# Editing a minibinder against a Pontibacillus AAA ATPase

The target is an AAA ATPase from Pontibacillus, or possibly one domain of it. Its binding site spans helices and loops, with aromatic side chains set among charged ones.

Target sequence: MKRVMVVGCPGAGKSTFSKHLGSVLNEEVYHLDQLFWLPGWVMREREEFISMQQEVMNQESWVIDGNFGATLPVRLEKADTVIWLDPPREVCLYRILKRYALNRNRTRPDMGEGCEEKLDWEFMKYVWNFNRDKRPKLKERLHKASLHKTVHIIKTTKDAERFLENVKIIKQGSTP

Starting 63-residue minibinder: MKSLSRELREALREARRLYEKAERTGSPEDIEEVKRSAQRIARRFGYGAEGLAELIFDFFWGQ

Predicted complex (target, then binder):
């Protein structure tokens, strides 16, 4: 695999998985949310953001992590491999709640004095409804893509770990 | 984005309006207002950086 997309629901573990994959492949990982944000919560201009993705995809090899549905078809065209992290929505929500619980009593530098981690129904509804609102179109696109490129669907942490170990073994055996 | 609350949709529409203004003017004050609108959405509705980026991008320019 040389040109890899990583996609999935919030809480699916995309960023962690992508960083591990990049380490195993000895490849730089591009996180789309980090390309979207300029310092201080400043949104990158739309055409610049699209152009940056295209520049990354012009390279011989890359790992790109993120959904960003409006440009997903462009990345699908260029990728040779898609990795879909698709754990149950209950697992995704649990991971988000766990992260909140671990951070609830800590002041965050980006949130200022007196700000605390807050759990909000709106984001939890978004995560829960991802299966209704976003997943069907994603599944359809990836099913069509699987006819002419490699698509991996990973549903558990154990399967993700096994996948990464298998990639590492293959990479080591193929290194001249 | 059918599942989004009315309040979140209105906040996203306002953020888009401010963004379009900042693109036209290029003024530092207009850019600052877009930044503040994104921060307000993140705090009020519990979105982190990744989730908000995907929400904004898809709301502004996707379906």
């Amino acid at each position: 695999m040389k040109r890899v997309m990583v996609v999935g629901c919030p809480g699916a573990g995309k960023s962690t998985f992508s960083k591990h994959l990049g380490s195993v492949l000895n490849e730089e990982v591009y996180h789309l949310d980090q390309l979207f944000w300029l310092p201080g919560w400043v949104m990158r201009e739309r055409e610049e953001f699209i152009s940056m993705q295209q520049e990354v995809m012009n390279q011989e090899s890359w790992v790109i992590d993120g959904n960003f549905g409006a440009t997903l078809p462009v990345r699908l065209e260029k990728a040779d491999t898609v990795i879909w992290l698709d754990p149950p929505r209950e697992v995704c929500l649990y991971r988000i709640l766990k992260r909140y619980a671990l951070n609830r009593n800590r002041t965050r530098p980006d949130m200022g004095e007196g700000c605390e981690e807050k759990l909000d129904w709106e984001f939890m509804k978004y995560v829960w409804n991802f299966n209704r609102d976003k997943r069907p179109k994603l599944k359809e696109r990836l099913h069509k893509a699987s006819l002419h490129k490699t698509v991996h669907i990973i549903k558990t942490t154990k399967d993700a770990e096994r996948f990464l170990e298998n990639v590492k073994i293959i990479k080591q055996g193929s290194t001249p | 984005m059918k599942s989004l609350s009315r309040e979140l949709r209105e906040a996203l529409r306002e953020a888009r309006r401010l963004y379009e203004k900042a693109e036209r003017t290029g003024s530092p004050e207009d850019i600052e207002e877009v930044k503040r609108s994104a921060q307000r959405i993140a705090r009020r509705f519990g979105y982190g950086a990744e989730g908000l980026a995907e929400l904004i991008f898809d709301f502004f320019w996707g379906q």

The binder's third helix meets target Phe36, Trp37 and the Asn67 to Thr71 loop, while its second helix lies against target Trp41 and Met43. All structures and binding effects described here are computed, not measured. Each step edits the working design, the best binder so far.

## Step 1: p.Glu50His

Binder Glu50, in the third helix, forms a salt bridge with target Lys14, touches Asp33 and lies near the like-charged Asp65. Its replacement with histidine is a large predicted loss for binding. The variant has no reliable pose, so contacts cannot explain the result, though the ring may fit poorly among these charged residues. The edit is dropped.

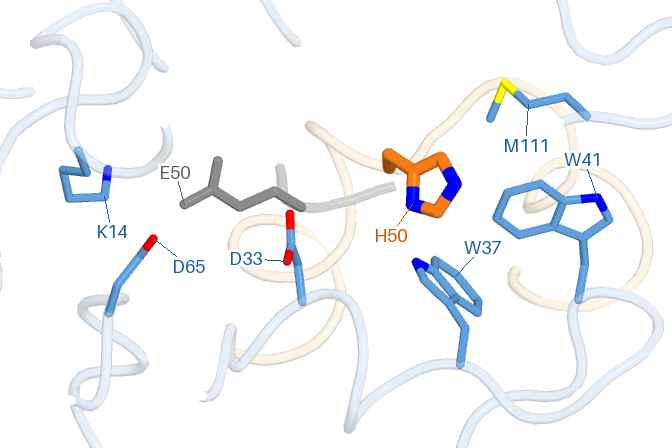
The p.Glu50His site, with the old side chain gray, the new one orange and target residues, including Lys14, Asp33 and Asp65, blue. Dashes in these pictures mark polar contacts in a single prediction; a bond that most other predictions lack is treated as absent in the text.

## Step 2: p.Tyr47Phe and p.Glu50Ala

Binder loop residue Tyr47 rests against target Phe123 and Tyr126, and Glu50 sits by target Lys14, Asp33 and Asp65. Checked in silico, the pair looks like an upgrade, and both edits enter the working design.

Phe47 keeps both aromatic partners and also touches target Glu122. Ala50 retains only Asp33, and binder Glu54 loses a hydrogen bond to the target Asn67 backbone. Removing a carboxylate near two aspartates may outweigh the lost salt bridge, but neither edit can be credited alone.

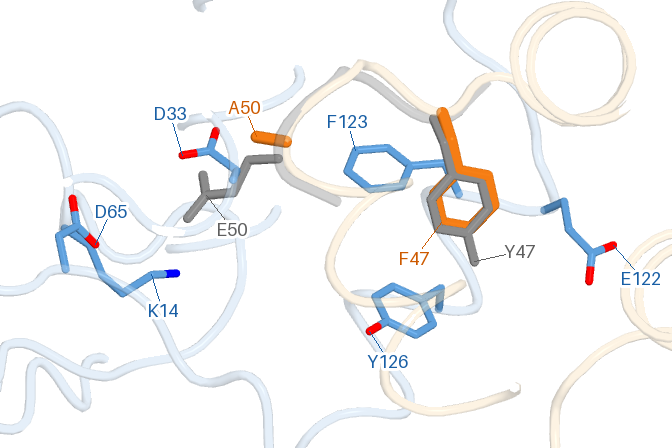
Edits p.Tyr47Phe and p.Glu50Ala, with target Lys14, Asp33, Asp65, Glu122, Phe123 and Tyr126.

## Step 3: p.Asp58Leu

Binder Asp58, in the third helix, hydrogen-bonds to the backbone of target Gly69 and pairs with Lys134. Here leucine sharply lowers predicted binding and is discarded. No dependable pose emerges; a likely reason is that a hydrocarbon side chain can make neither polar interaction.

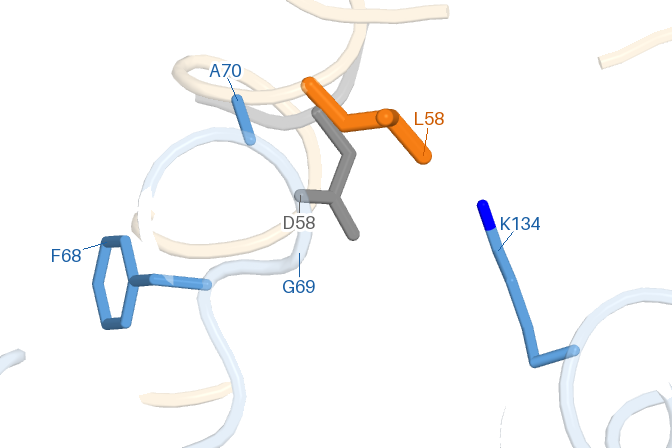
Edit p.Asp58Leu, with target Phe68, Gly69, Ala70 and Lys134.

## Step 4: p.Gly51Glu

Binder Gly51, in the third helix, has no stable target contact. With glutamate there, predicted affinity improves, and the edit is kept. Glu51 lies against target Pro10 and Phe123 and forms a salt bridge with Arg99. The side chain probably fills unused space, and replacing flexible glycine may also steady the helix.

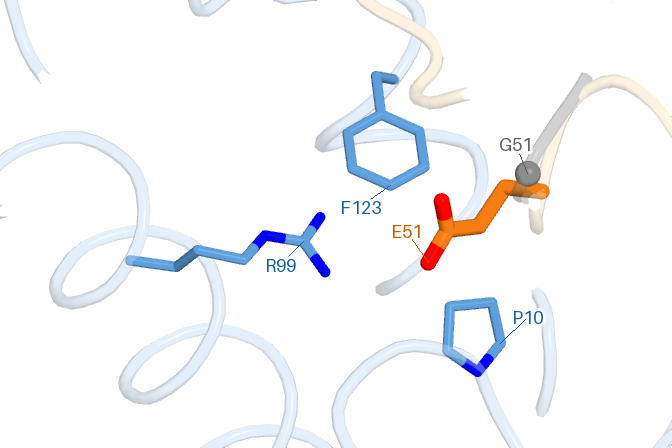
Edit p.Gly51Glu, with target Pro10, Arg99 and Phe123.

## Step 5: p.Gly48Pro and p.Ala50Pro

Binder loop residue Gly48 makes no lasting contact, while Ala50 touches target Asp33. The double-proline variant is predicted to be neither stronger nor weaker than the working design, and is not adopted. Pro48 reaches target Phe123 and Pro50 keeps Asp33. Proline is plausibly tolerated because these positions lie in a loop and at the start of a helix.

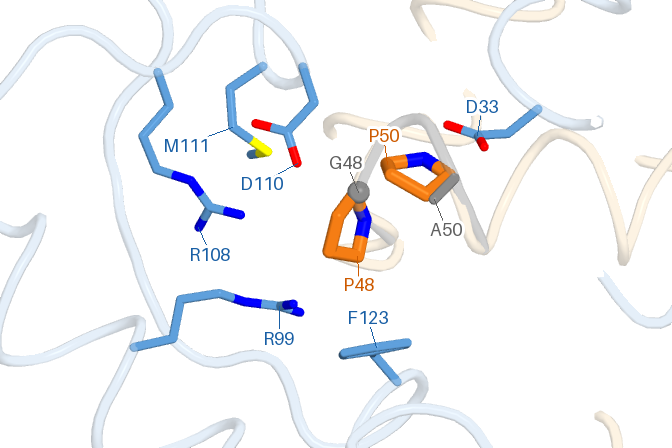
Edits p.Gly48Pro and p.Ala50Pro, with target residues including Asp33 and Phe123.

## Step 6: p.Ala15Leu

Binder Ala15, in the first helix, does not consistently touch the target. The change to leucine is binding-neutral in the prediction, so alanine stays. Leu15 reaches target Met43 as binder Val34 loses it, suggesting that one hydrophobic contact simply replaces another.

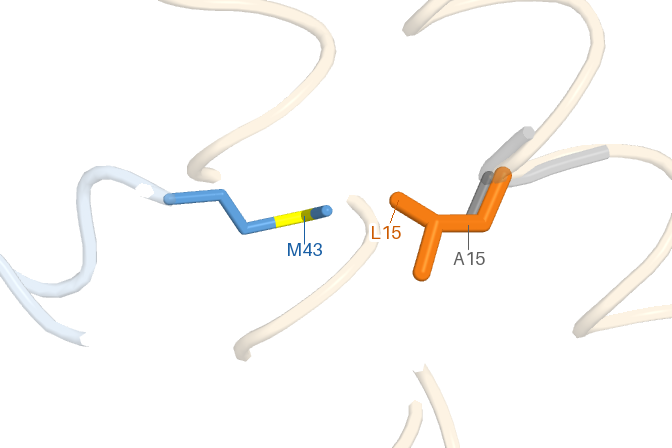
Edit p.Ala15Leu, with target Met43.

## Step 7: p.Trp61Tyr

Binder Trp61, late in the third helix, lies against target Arg46. In silico, tyrosine looks like a wash and is not retained. Tyr61 keeps the contact, so either aromatic ring seems an adequate partner for the arginine.

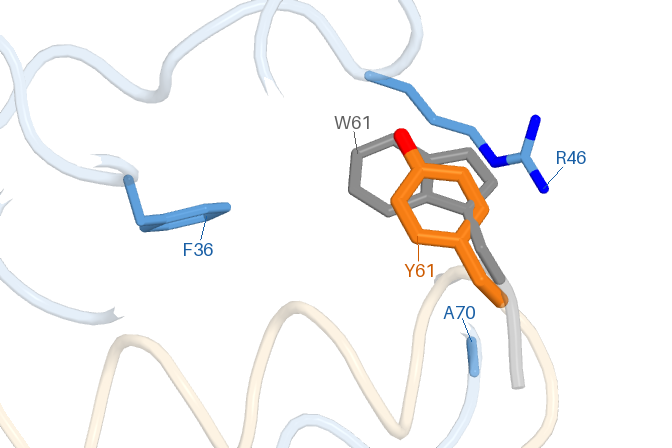
Edit p.Trp61Tyr, with target Phe36, Arg46 and Ala70.

## Step 8: p.Leu52Pro

Binder Leu52, in the third helix, nestles against target Trp37 and Trp41. Here proline greatly lowers modelled binding, and leucine stays. The variant cannot be placed with confidence. Proline probably gives up packing against the tryptophans and, lacking an amide hydrogen, may distort the helix.

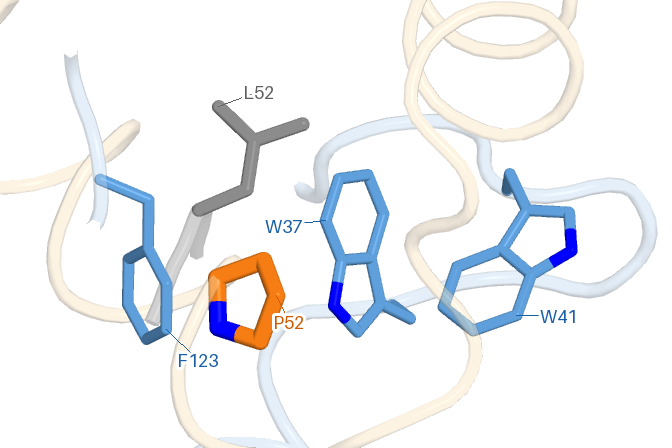
Edit p.Leu52Pro, with target Trp37, Trp41 and Phe123.

## Step 9: p.Arg16Lys and p.Glu51Asp

Binder Arg16, in the first helix, has no steady target partner; Glu51 contacts target Pro10, Phe123 and Arg99. Predicted affinity is maintained, and neither edit is carried forward. Lys16 gains no contact, while the shorter Asp51 keeps Pro10 and Phe123 but loses the Arg99 salt bridge. Packing therefore seems to matter more here than the charge pair.

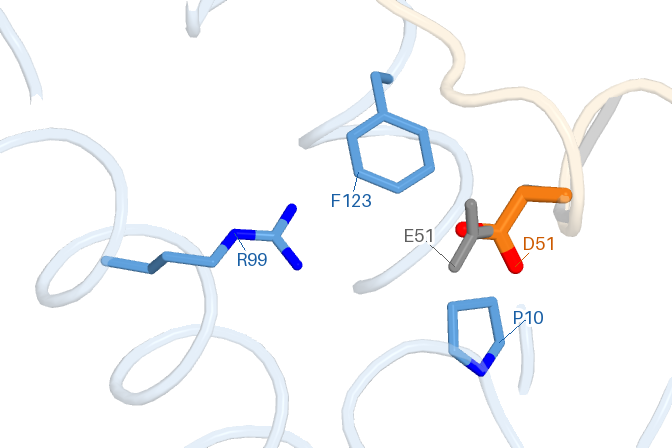
Edit p.Glu51Asp, with target Pro10, Arg99 and Phe123.

## Step 10: p.Lys35Ala

Binder Lys35, in the second helix, touches target Gly40 and Trp41. The alanine variant is predicted to be the stronger binder and becomes the working design.

Ala35 sits against target Trp41 and Val42. Elsewhere, binder Leu4 loses target Tyr126, and binder Glu51 loses its bridge to target Arg99. The contacts alone do not explain the gain, although a small, helix-favoring side chain may fit this target loop better than a long, charged one.

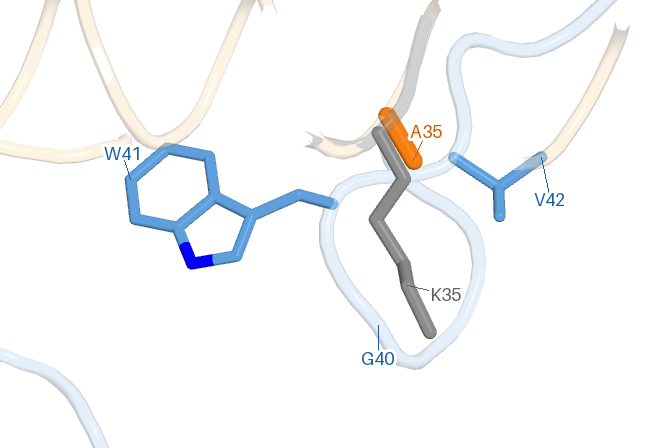
Edit p.Lys35Ala, with target Gly40, Trp41 and Val42.

## Step 11: p.Ala15Leu

Binder Ala15 still lacks a stable contact in the updated working design. Leucine is again computed to be binding-neutral and is left out. Binder Leu15 and Tyr19 both gain target Met43 while binder Val34 loses it, apparently rearranging the packing without net benefit.

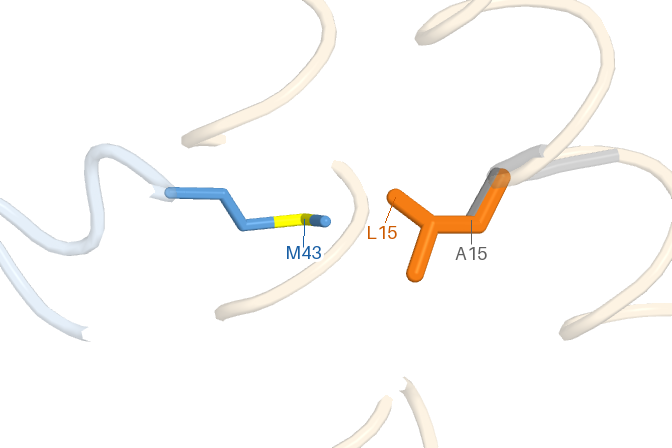
Edit p.Ala15Leu, beside target Met43.

## Step 12: p.Ala35Lys and p.Ala50Glu

These edits restore two starting residues: binder Ala35 currently touches target Trp41 and Val42, and Ala50 touches target Asp33. Checked computationally, the pair looks like a downgrade, so both alanines remain.

Lys35 adds target Gly40, Glu50 regains its salt bridge to target Lys14, and binder Glu51 pairs with target Arg99 again. However, Glu50 is also back near target Asp65. Charge repulsion, the bulkier lysine or both may be responsible; this step cannot separate them.

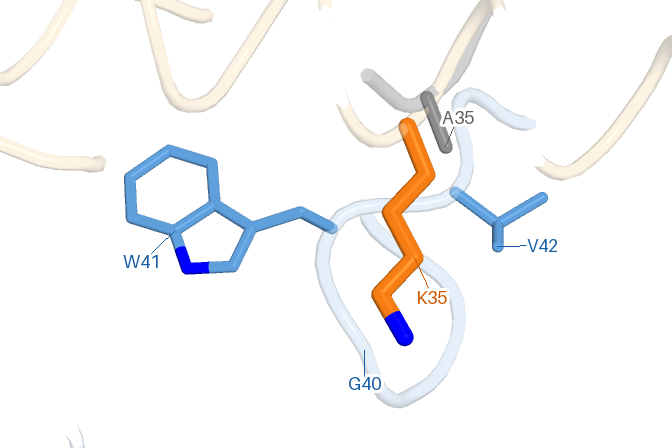
Edit p.Ala35Lys, with target Gly40, Trp41 and Val42.

## Step 13: p.Gln39Arg and p.Trp61Tyr

Binder Gln39, in the second helix, rests on target Trp41, and Trp61 on target Arg46. Here the edits keep predicted binding steady and are not adopted. Both new residues keep the same partners, probably by offering similar packing surfaces. The bridge from binder Glu51 to target Arg99 returns without evident benefit.

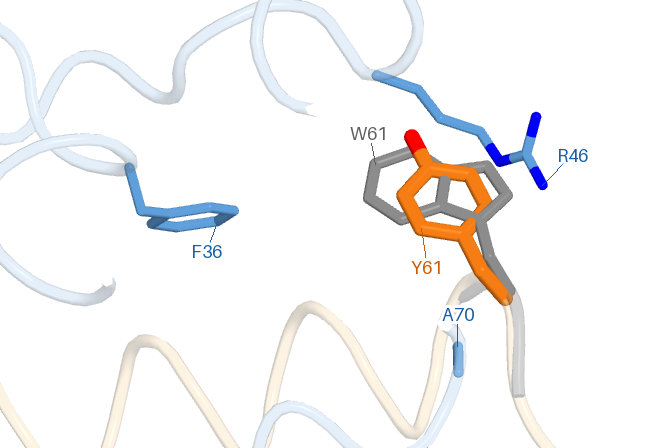
Edit p.Trp61Tyr, beside target Phe36, Arg46 and Ala70.

## Step 14: p.Gln63Glu

Gln63, the binder's C-terminal residue, has no persistent target contact. With glutamate, expected affinity is about the same, and glutamine stays. Glu63 touches target Gly69, Ala70 and Lys137 and forms salt bridges with Lys137 and Arg141. The cost of ordering and desolvating a chain end may offset these additions.

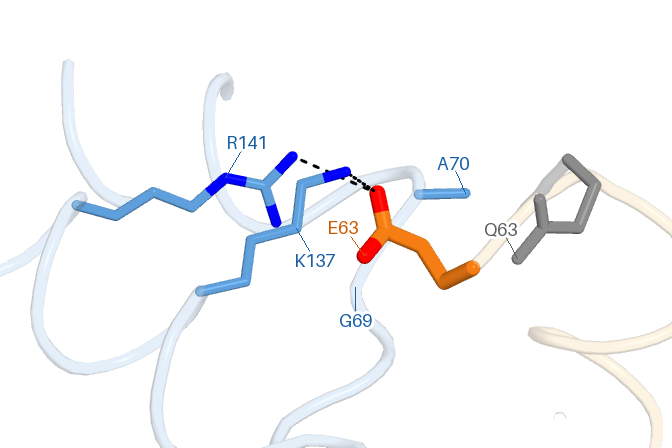
Edit p.Gln63Glu, with the old binder laid onto the new pose beside target Gly69, Ala70, Lys137 and Arg141.

## Step 15: p.Glu54Leu

Binder Glu54, midway along the third helix, hydrogen-bonds to target Asn67 and lies against it and Phe68. The leucine variant is predicted to be a far weaker binder and is rejected. It yields no trustworthy pose, perhaps because leucine cannot supply the hydrogen bond to Asn67.

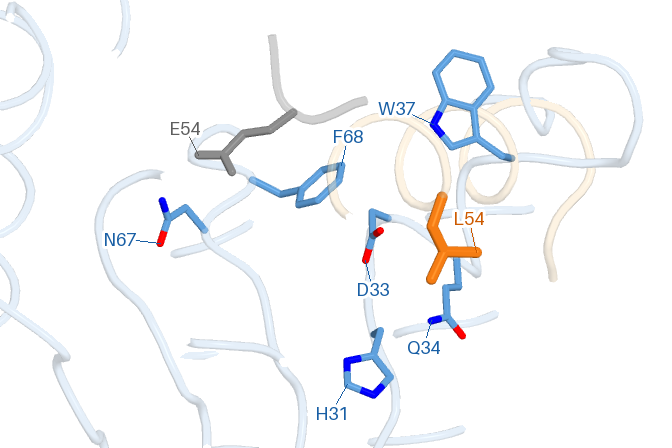
Edit p.Glu54Leu, with the variant laid onto the earlier design's pose near target Asp33, Trp37, Asn67 and Phe68.

## Step 16: p.Trp61Tyr

Binder Trp61 still contacts target Arg46. Tyrosine alone is binding-neutral in the prediction, leaving the working design unchanged. Tyr61 keeps Arg46 and binder Glu51 regains target Arg99, again suggesting that the two rings are interchangeable.

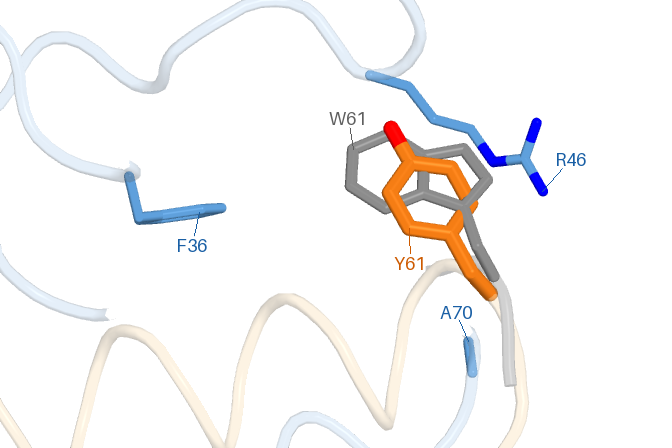
Edit p.Trp61Tyr, shown with target Phe36, Arg46 and Ala70.

## The resulting design

The best design carries p.Lys35Ala, p.Tyr47Phe, p.Glu50Ala and p.Gly51Glu. It is predicted to bind far better than the start, with a confidently modelled interface.

Final sequence: MKSLSRELREALREARRLYEKAERTGSPEDIEEVARSAQRIARRFGFGAAELAELIFDFFWGQ

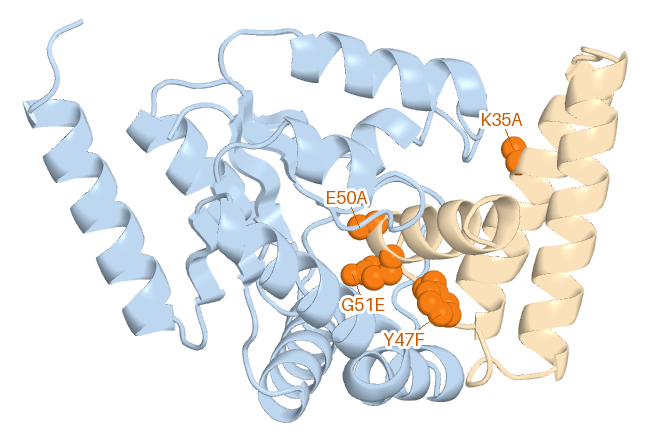
The whole final complex, with the target pale blue, the binder pale orange and side chains that differ from the start as orange spheres.

## What the predictions favor

The binder's third helix carries the interface. Leu52, Ala53, Ile56 and Phe57 cover a hydrophobic surface that includes target Phe36, Trp37, Trp41 and Phe68, although only Leu52 is tested here. Beside them, the predictions favor acidic Glu54 and Asp58, which make polar bonds to target Asn67, Gly69 and Lys134.

They also favor alanine at binder position 35, probably a compact, uncharged residue at 50, and a side chain at 51 that reaches target Pro10 and Phe123, as glutamate and aspartate both do. An aromatic ring at binder position 47 meets target Phe123 and Tyr126, and position 61 accepts tryptophan or tyrosine.

The binder changes to avoid are histidine at 50, proline at 52, and leucine at 54 or 58. Extra bulk at position 15 and new salt bridges at the C-terminus bring no predicted gain.